Client: The target is the biofilm growth-associated repressor from Kushneria, possibly just one domain of it, and the site is a mostly helical surface. The design is a 63-residue minibinder.

Target sequence: MNARTIFILDDHSAIDGQHDHEVTIFRAMAHPDRYRVLKILAAEGEMQVGQINEWIALGQSALSQNLKVLRDAGLVDTRRESQRIYYSFRKSQGASLPQSVAELFG

Starting binder: QAERARRKEYLDIMRLNLRMLAGLKEELRTASGAEREEIRRRIERLREFLAEILKRMIEDIQQ

Structure prediction before any mutation:
Amino acid sequence: MNARTIFILDDHSAIDGQHDHEVTIFRAMAHPDRYRVLKILAAEGEMQVGQINEWIALGQSALSQNLKVLRDAGLVDTRRESQRIYYSFRKSQGASLPQSVAELFG
Amino acid sequence: QAERARRKEYLDIMRLNLRMLAGLKEELRTASGAEREEIRRRIERLREFLAEILKRMIEDIQQ
């Protein structure tokens, strides 16, 4: 067992990929504006960027960049309806975390 | 106000430990032998701590 575990430690691509995704989630959460965006979406439901911007004193370009960071981390979903894009806090069935993060919490 | 202070504390803790994690990963790139194994254990403990803080932040968000 231990010898095979040592061989697995040399598989940098699989381990690095999982760690990079987890760090992406941690970094996405470690920003006061992004934290605030998530709280707003969780409390109020899905919103367009202009509606979110009524709660947060950011330029719309900066807000859009923060939403992209959150979406790329799997913390925010988008739904397109015609030419409108709605953002929502990503919930899971029983947990609201991305699958890789939910696995960490067990 | 107590709630706002707690959120700021979570953010500060998360940021500090993310910087520490990045430093440990950099040290691992040049480490060998027993030093490498010790650094990996510190990384694992730090990841577990960050995950616990993240869980608390998510619970706060969903309140």

What does the site offer?

Consultant: Target residues F26, M29, A30, Y35, V101, L104 and F105 supply nonpolar surface, along with F89 on a strand, while D20, E22 and K39 supply charges. The binder meets the site with two helices. Every structure and binding outcome here is computed, not measured. Each trial is compared with the parent sequence, meaning the best design so far.

Client: Would the L50->M variant bind better or worse than the starting binder?

Consultant: Far worse, by prediction. L50, on the binder's second helix, rests against target F26, and with methionine no reliable complex emerges. Leucine's branched shape may suit that ring better in this particular sequence.

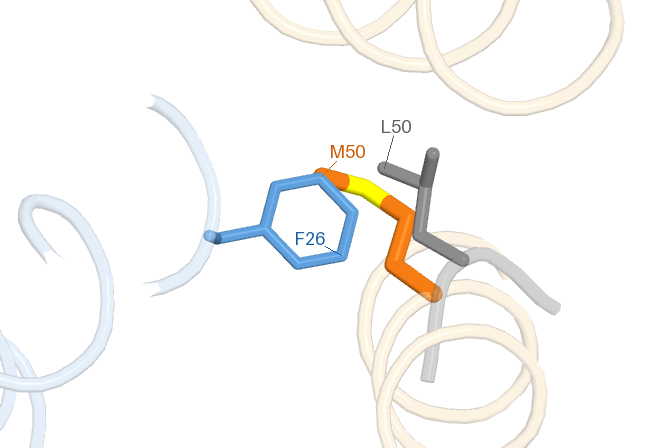
L50->M beside target F26, with the old side chain gray, the new one orange and target residues blue. The close-ups each come from a single predicted structure, whose polar contacts are dashed; a bond that most other predictions lack is treated as absent in the text.

Client: Evaluate how I61->L affects the binder.

Consultant: It is predicted to underperform the parent sequence badly. Binder I61, near the second helix's end, nestles among target M29, Y35, L38, K39 and F89. The leucine variant has no dependable placement. Since the two residues are isomers, shape probably matters here beyond hydrophobicity.

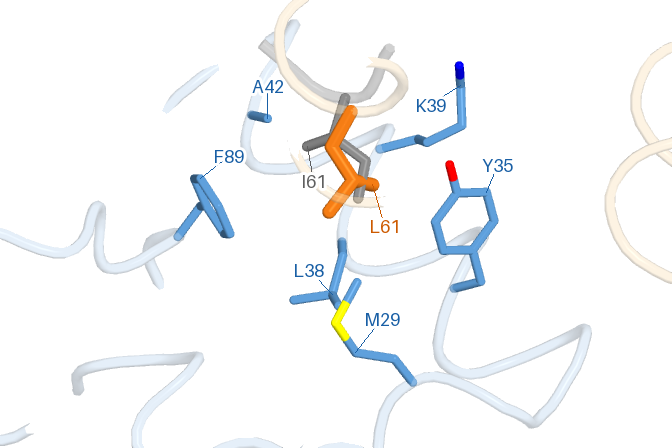
I61->L among target M29, Y35, L38, K39, A42 and F89.

Client: Which describes Y10->A with R47->H, a stronger binder or a weaker one?

Consultant: A much weaker one in the prediction, with no settled binding mode. In the parent sequence, Y10 on the first helix grazes target Y35, while R47 on the second lies against target H19 and forms a salt bridge with E22. Shorter, mostly neutral histidine would struggle to keep that bridge, though either substitution could be responsible.

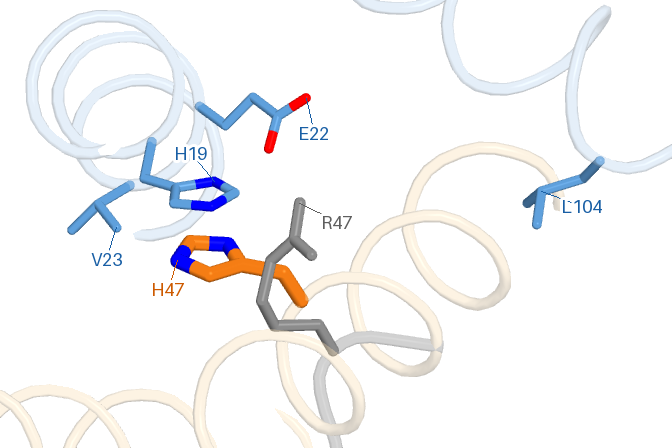
R47->H with target H19, E22, V23 and L104.

Client: Tell me whether Q62->H affects binding.

Consultant: It seems to: predicted binding weakens sharply. Binder Q62, near the chain's end, leans on target F89. The histidine variant cannot be placed with confidence, and that contact alone doesn't explain so large a drop.

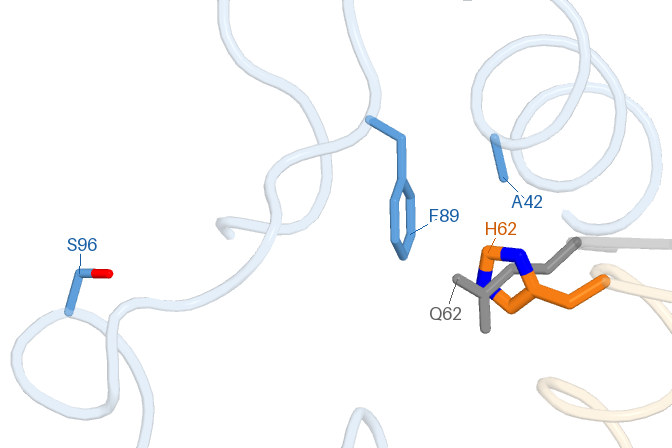
Q62->H near target A42, F89 and S96.

Client: Would R36->H with K55->I bind better or worse?

Consultant: Far worse, as modelled, with no trustworthy pose. Both sit on the binder's second helix, where R36 only brushes target H12 and K55 has no consistent partner. The contacts don't account for this, although removing positive charges might affect the binder itself.

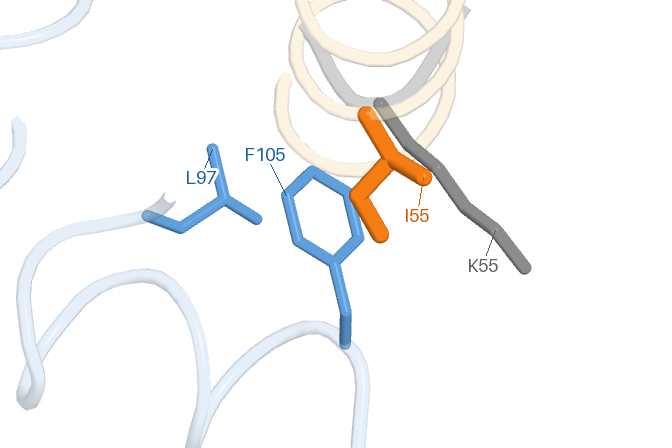
K55->I laid onto the parent's pose, near target L97 and F105.

Client: How does Y10->K with A51->D compare with the parent sequence?

Consultant: It is expected to fall far short, and its placement is uncertain. Binder Y10 has only glancing contact with target Y35, but A51, on the second helix, touches target F105. Burying aspartate's charge against nonpolar surface is plausibly costly, though its effect isn't isolated.

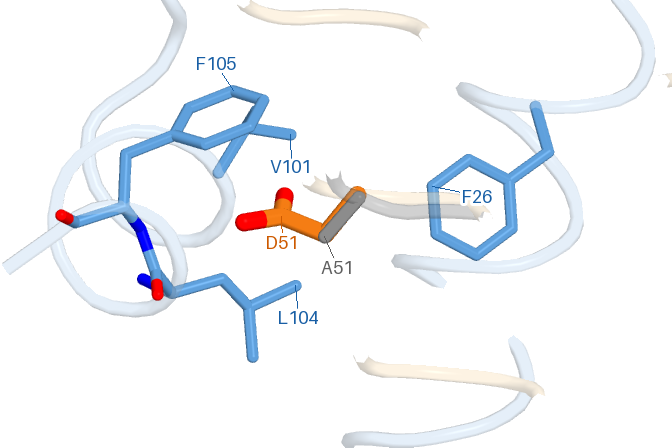
A51->D laid onto the parent's pose, with target F26, V101, L104 and F105.

Client: Is L11->N with L54->N a stronger binder or a weaker one?

Consultant: A far weaker one, computationally, without a credible complex. On the binder's first helix, L11 covers target A30, H31, P32 and Y35. On the second, L54 covers target I25, F26, M29 and V101. Polar asparagines probably undermine this hydrophobic packing, but their separate costs are unknown.

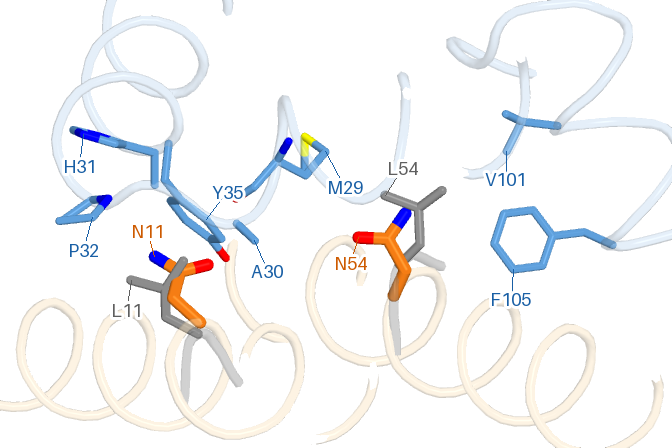
L11->N and L54->N laid onto the parent's pose, with target residues including M29, A30, P32, Y35 and V101.

Client: Does K55->R affect binding?

Consultant: It doesn't appear to; the prediction is about the same. Arginine reaches target L104, where the binder's lysine has no stable contact. That added touch brings no evident advantage, so the parent sequence keeps K55.

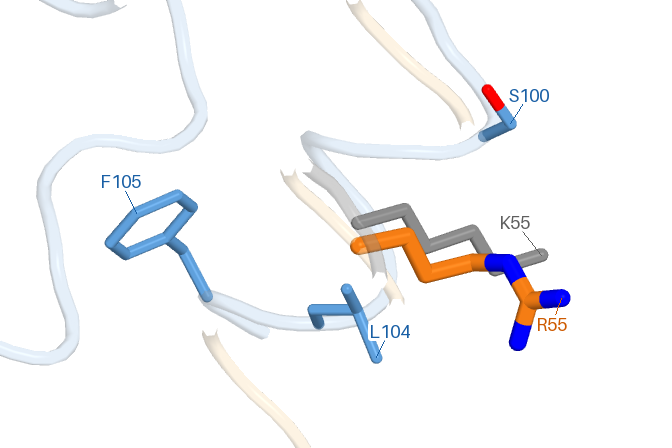
K55->R beside target S100, L104 and F105.

Client: Would L11->Q with I61->S bind better or worse?

Consultant: Worse, according to the prediction. Both well-packed hydrophobic residues become polar: Q11 merely skims target A30 and H31, and S61 skims P32. The binder shifts, with its R7 moving from target Y35 to P32 and its R15 losing a hydrogen bond to target A30. Binder L21 now meets target V23, and binder K25 pairs with target E22, apparently without making up for the lost packing.

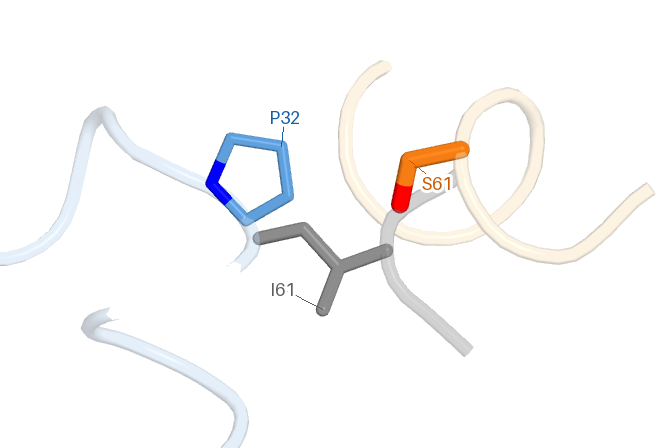
I61->S near target P32, with the old binder laid onto the new pose.

Client: Evaluate R15->Q together with A22->G.

Consultant: It is predicted to outperform the parent sequence, and both substitutions carry forward. On the binder's first helix, Q15 keeps arginine's hydrogen bond to the backbone of target A30, while position 22 has no steady partner before or after. Binder L54 loses contact with target V101. A neutral donor evidently suffices at 15, but the contacts don't explain the gain or show which substitution supplies it.

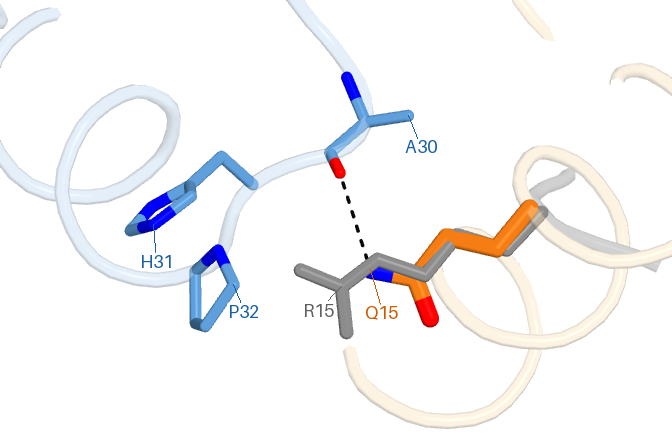
R15->Q beside target A30, H31 and P32.

Client: Which describes L50->Y, stronger than this parent sequence or weaker?

Consultant: Much weaker, as computed. Binder L50 sits against target F26, whereas the tyrosine variant finds no convincing pose. Aromatic rings can pack well together, but tyrosine's bulk and hydroxyl may not fit this space.

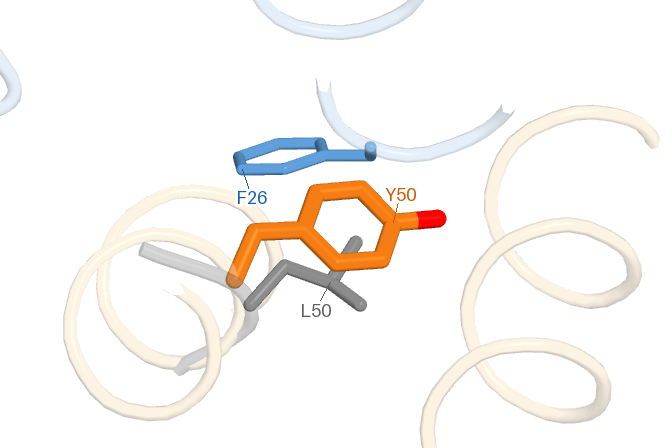
L50->Y laid onto the parent's pose, beside target F26.

Client: Tell me whether L54->I with I61->T affects binding.

Consultant: It seems to: modelled binding weakens greatly, and the pose becomes unreliable. In the parent sequence, L54 contacts target I25, F26 and M29, and I61 fills the patch around target L38 and F89. Isoleucine moves the branch point at 54, while threonine makes 61 smaller and more polar. Either could spoil the fit.

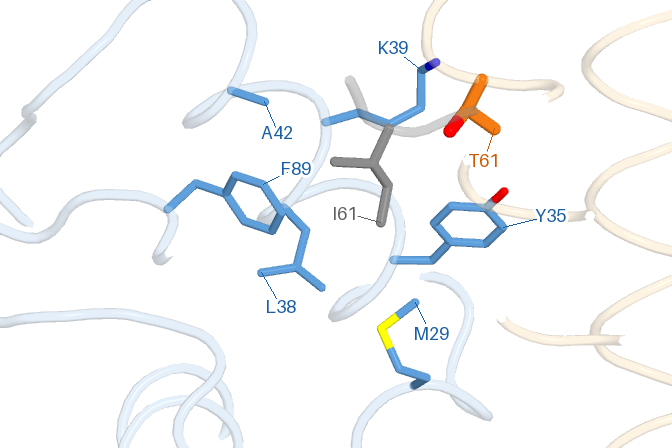
I61->T laid onto the parent's pose, among target M29, Y35, L38, K39, A42 and F89.

Client: Would R7->S with K25->R bind better or worse?

Consultant: Better, by prediction, so this becomes the parent sequence. Both lie on the binder's first helix. R7 puts a positive charge near target K39; serine instead hydrogen-bonds to that lysine and still touches target Y35. Binder R25 preserves lysine's salt bridge with target D20, while binder D60 loses a backbone hydrogen bond to K39. Relief of charge repulsion is a plausible reason, though neither substitution is tested alone.

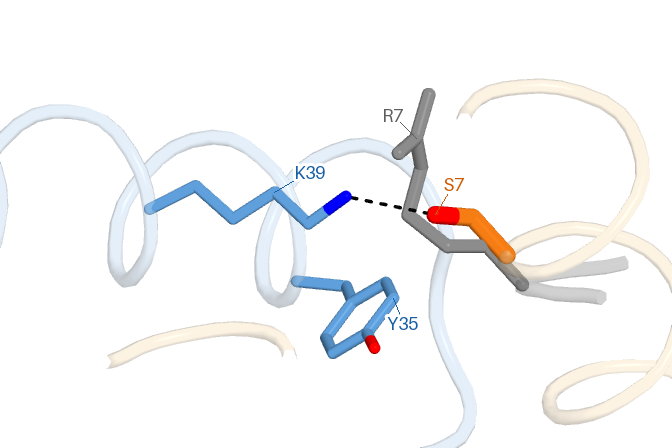
R7->S with target Y35 and K39.

Client: Evaluate L50->M in this parent sequence.

Consultant: It is predicted to underperform by a wide margin. Methionine keeps leucine's contact with target F26, and binder M57 even gains a backbone hydrogen bond to target Y35. These contacts leave the loss unexplained, and L50 stays.

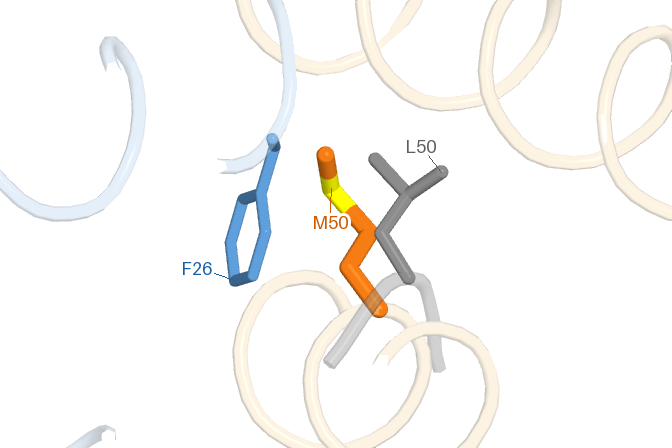
L50->M beside target F26.

Client: Does R47->P with Q62->V make a stronger binder or a weaker one?

Consultant: A far weaker one, in the model. Proline still touches target H19 but loses arginine's hydrogen bond to it and the salt bridge with target E22. Valine keeps glutamine's contact with target F89. The pose shifts, bringing binder E59 against target L104 and taking binder I61 off target M29. Lost polar bonds and proline's tendency to disrupt helices are likely causes, though valine may contribute.

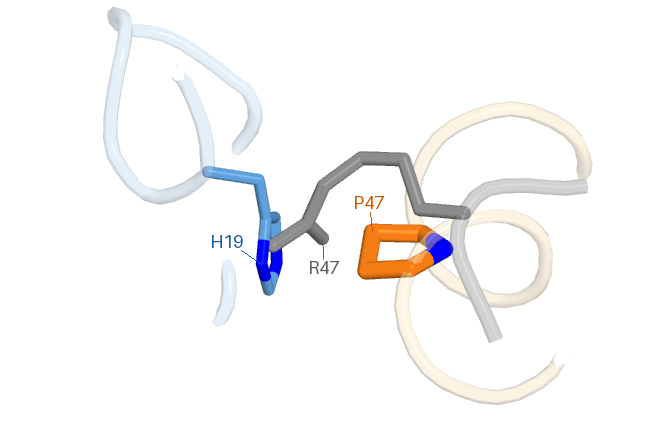
R47->P near target H19, with the old binder laid onto the new pose.

Client: Does L18->Q with A51->T affect binding?

Consultant: Apparently so: expected binding falls steeply, leaving no well-defined complex. Binder L18, on the first helix, lies against target F26 and R27, while A51 now scarcely reaches target F26 and L104. Both substitutions bring polar groups toward F26, which may be unfavorable, but their effects can't be separated.

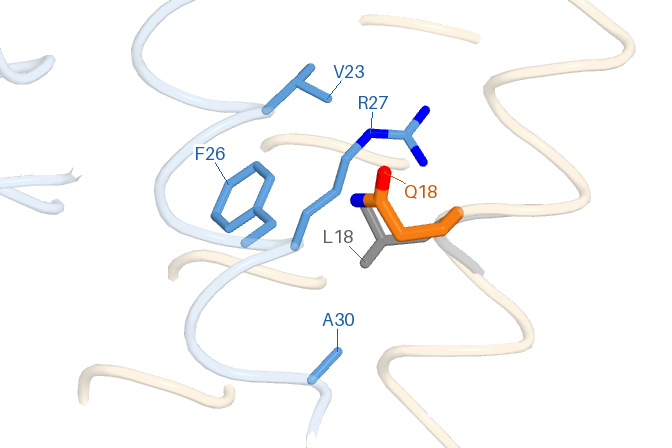
L18->Q laid onto the parent's pose, with target V23, F26, R27 and A30.

Client: Would A51->M bind better or worse?

Consultant: Better, as predicted, and it joins the parent sequence. Where alanine hardly reaches the surface, methionine settles against target F26, S100, V101 and L104, although binder I58 loses contact with target M29. The long, flexible, nonpolar side chain probably fills space that alanine leaves empty and that aspartate or threonine would suit poorly.

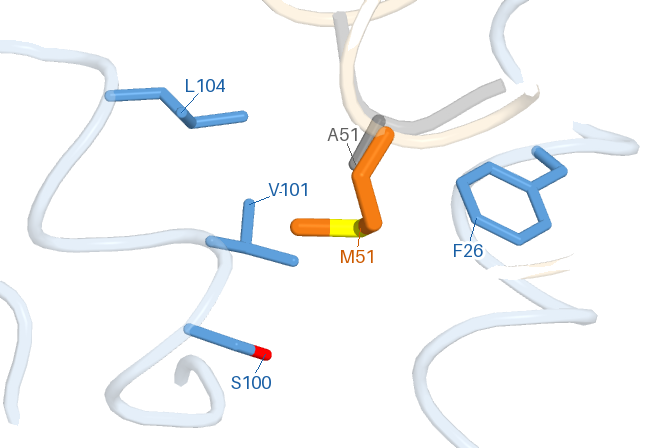
A51->M among target F26, S100, V101 and L104.

Client: With M51 in place, how does L50->M compare?

Consultant: It probably matches the parent sequence in predicted binding, so L50 is retained. Either side chain contacts target F26. The variant adds a hydrogen bond from binder S7 to target K39 and a backbone one from binder M57 to target Y35, without net benefit. Neighboring M51 may supply enough packing to make a previously costly substitution tolerable.

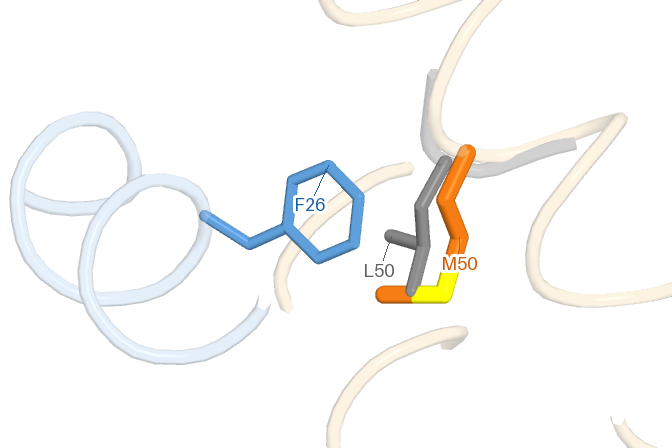
L50->M next to target F26.

Client: Which design is best overall?

Consultant: The one carrying R7->S, R15->Q, A22->G, K25->R and A51->M. It is predicted to bind far better than the starting binder, with a confidently modelled interface.

Final binder: QAERARSKEYLDIMQLNLRMLGGLREELRTASGAEREEIRRRIERLREFLMEILKRMIEDIQQ

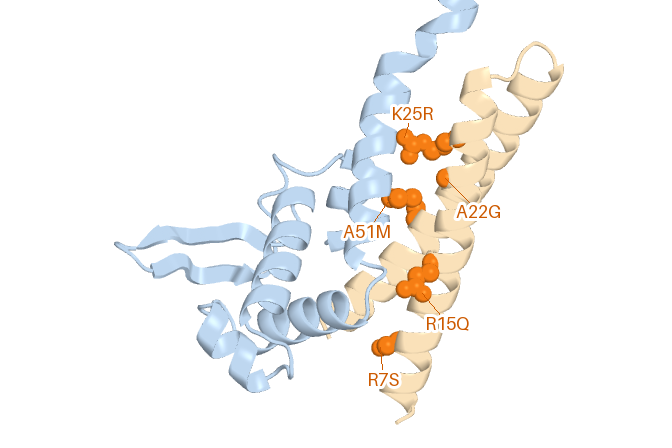
The whole final complex, with the target pale blue, the binder pale orange and side chains that differ from the start as orange spheres.

Client: What does this target want from a binder?

Consultant: The predictions favor a closely fitted hydrophobic center. Binder M14, L18, L50, M51 and L54 surround target F26, binder L11 covers target A30 to P32, and binder M57 and I61 meet target M29 and Y35. The clearest single gain comes from a long nonpolar side chain at 51. At 61 they favor isoleucine, even over leucine.

Around that center, they favor complementary charges: binder R25 with target D20, binder R47 with target E22, and binder E3 and D60 with target K39. A small neutral residue at binder position 7 and a hydrogen-bond donor at 15 also suit the site, though both lessons come from paired substitutions, and serine's bond to K39 is absent from the final model.

They argue against polar replacements at binder positions 11, 18, 51, 54 and 61, and against histidine or proline at 47, again on paired evidence. Tyrosine at 50 and histidine at 62 are each disfavored alone. Leucine remains the safest choice at 50, where methionine is tolerated only alongside M51.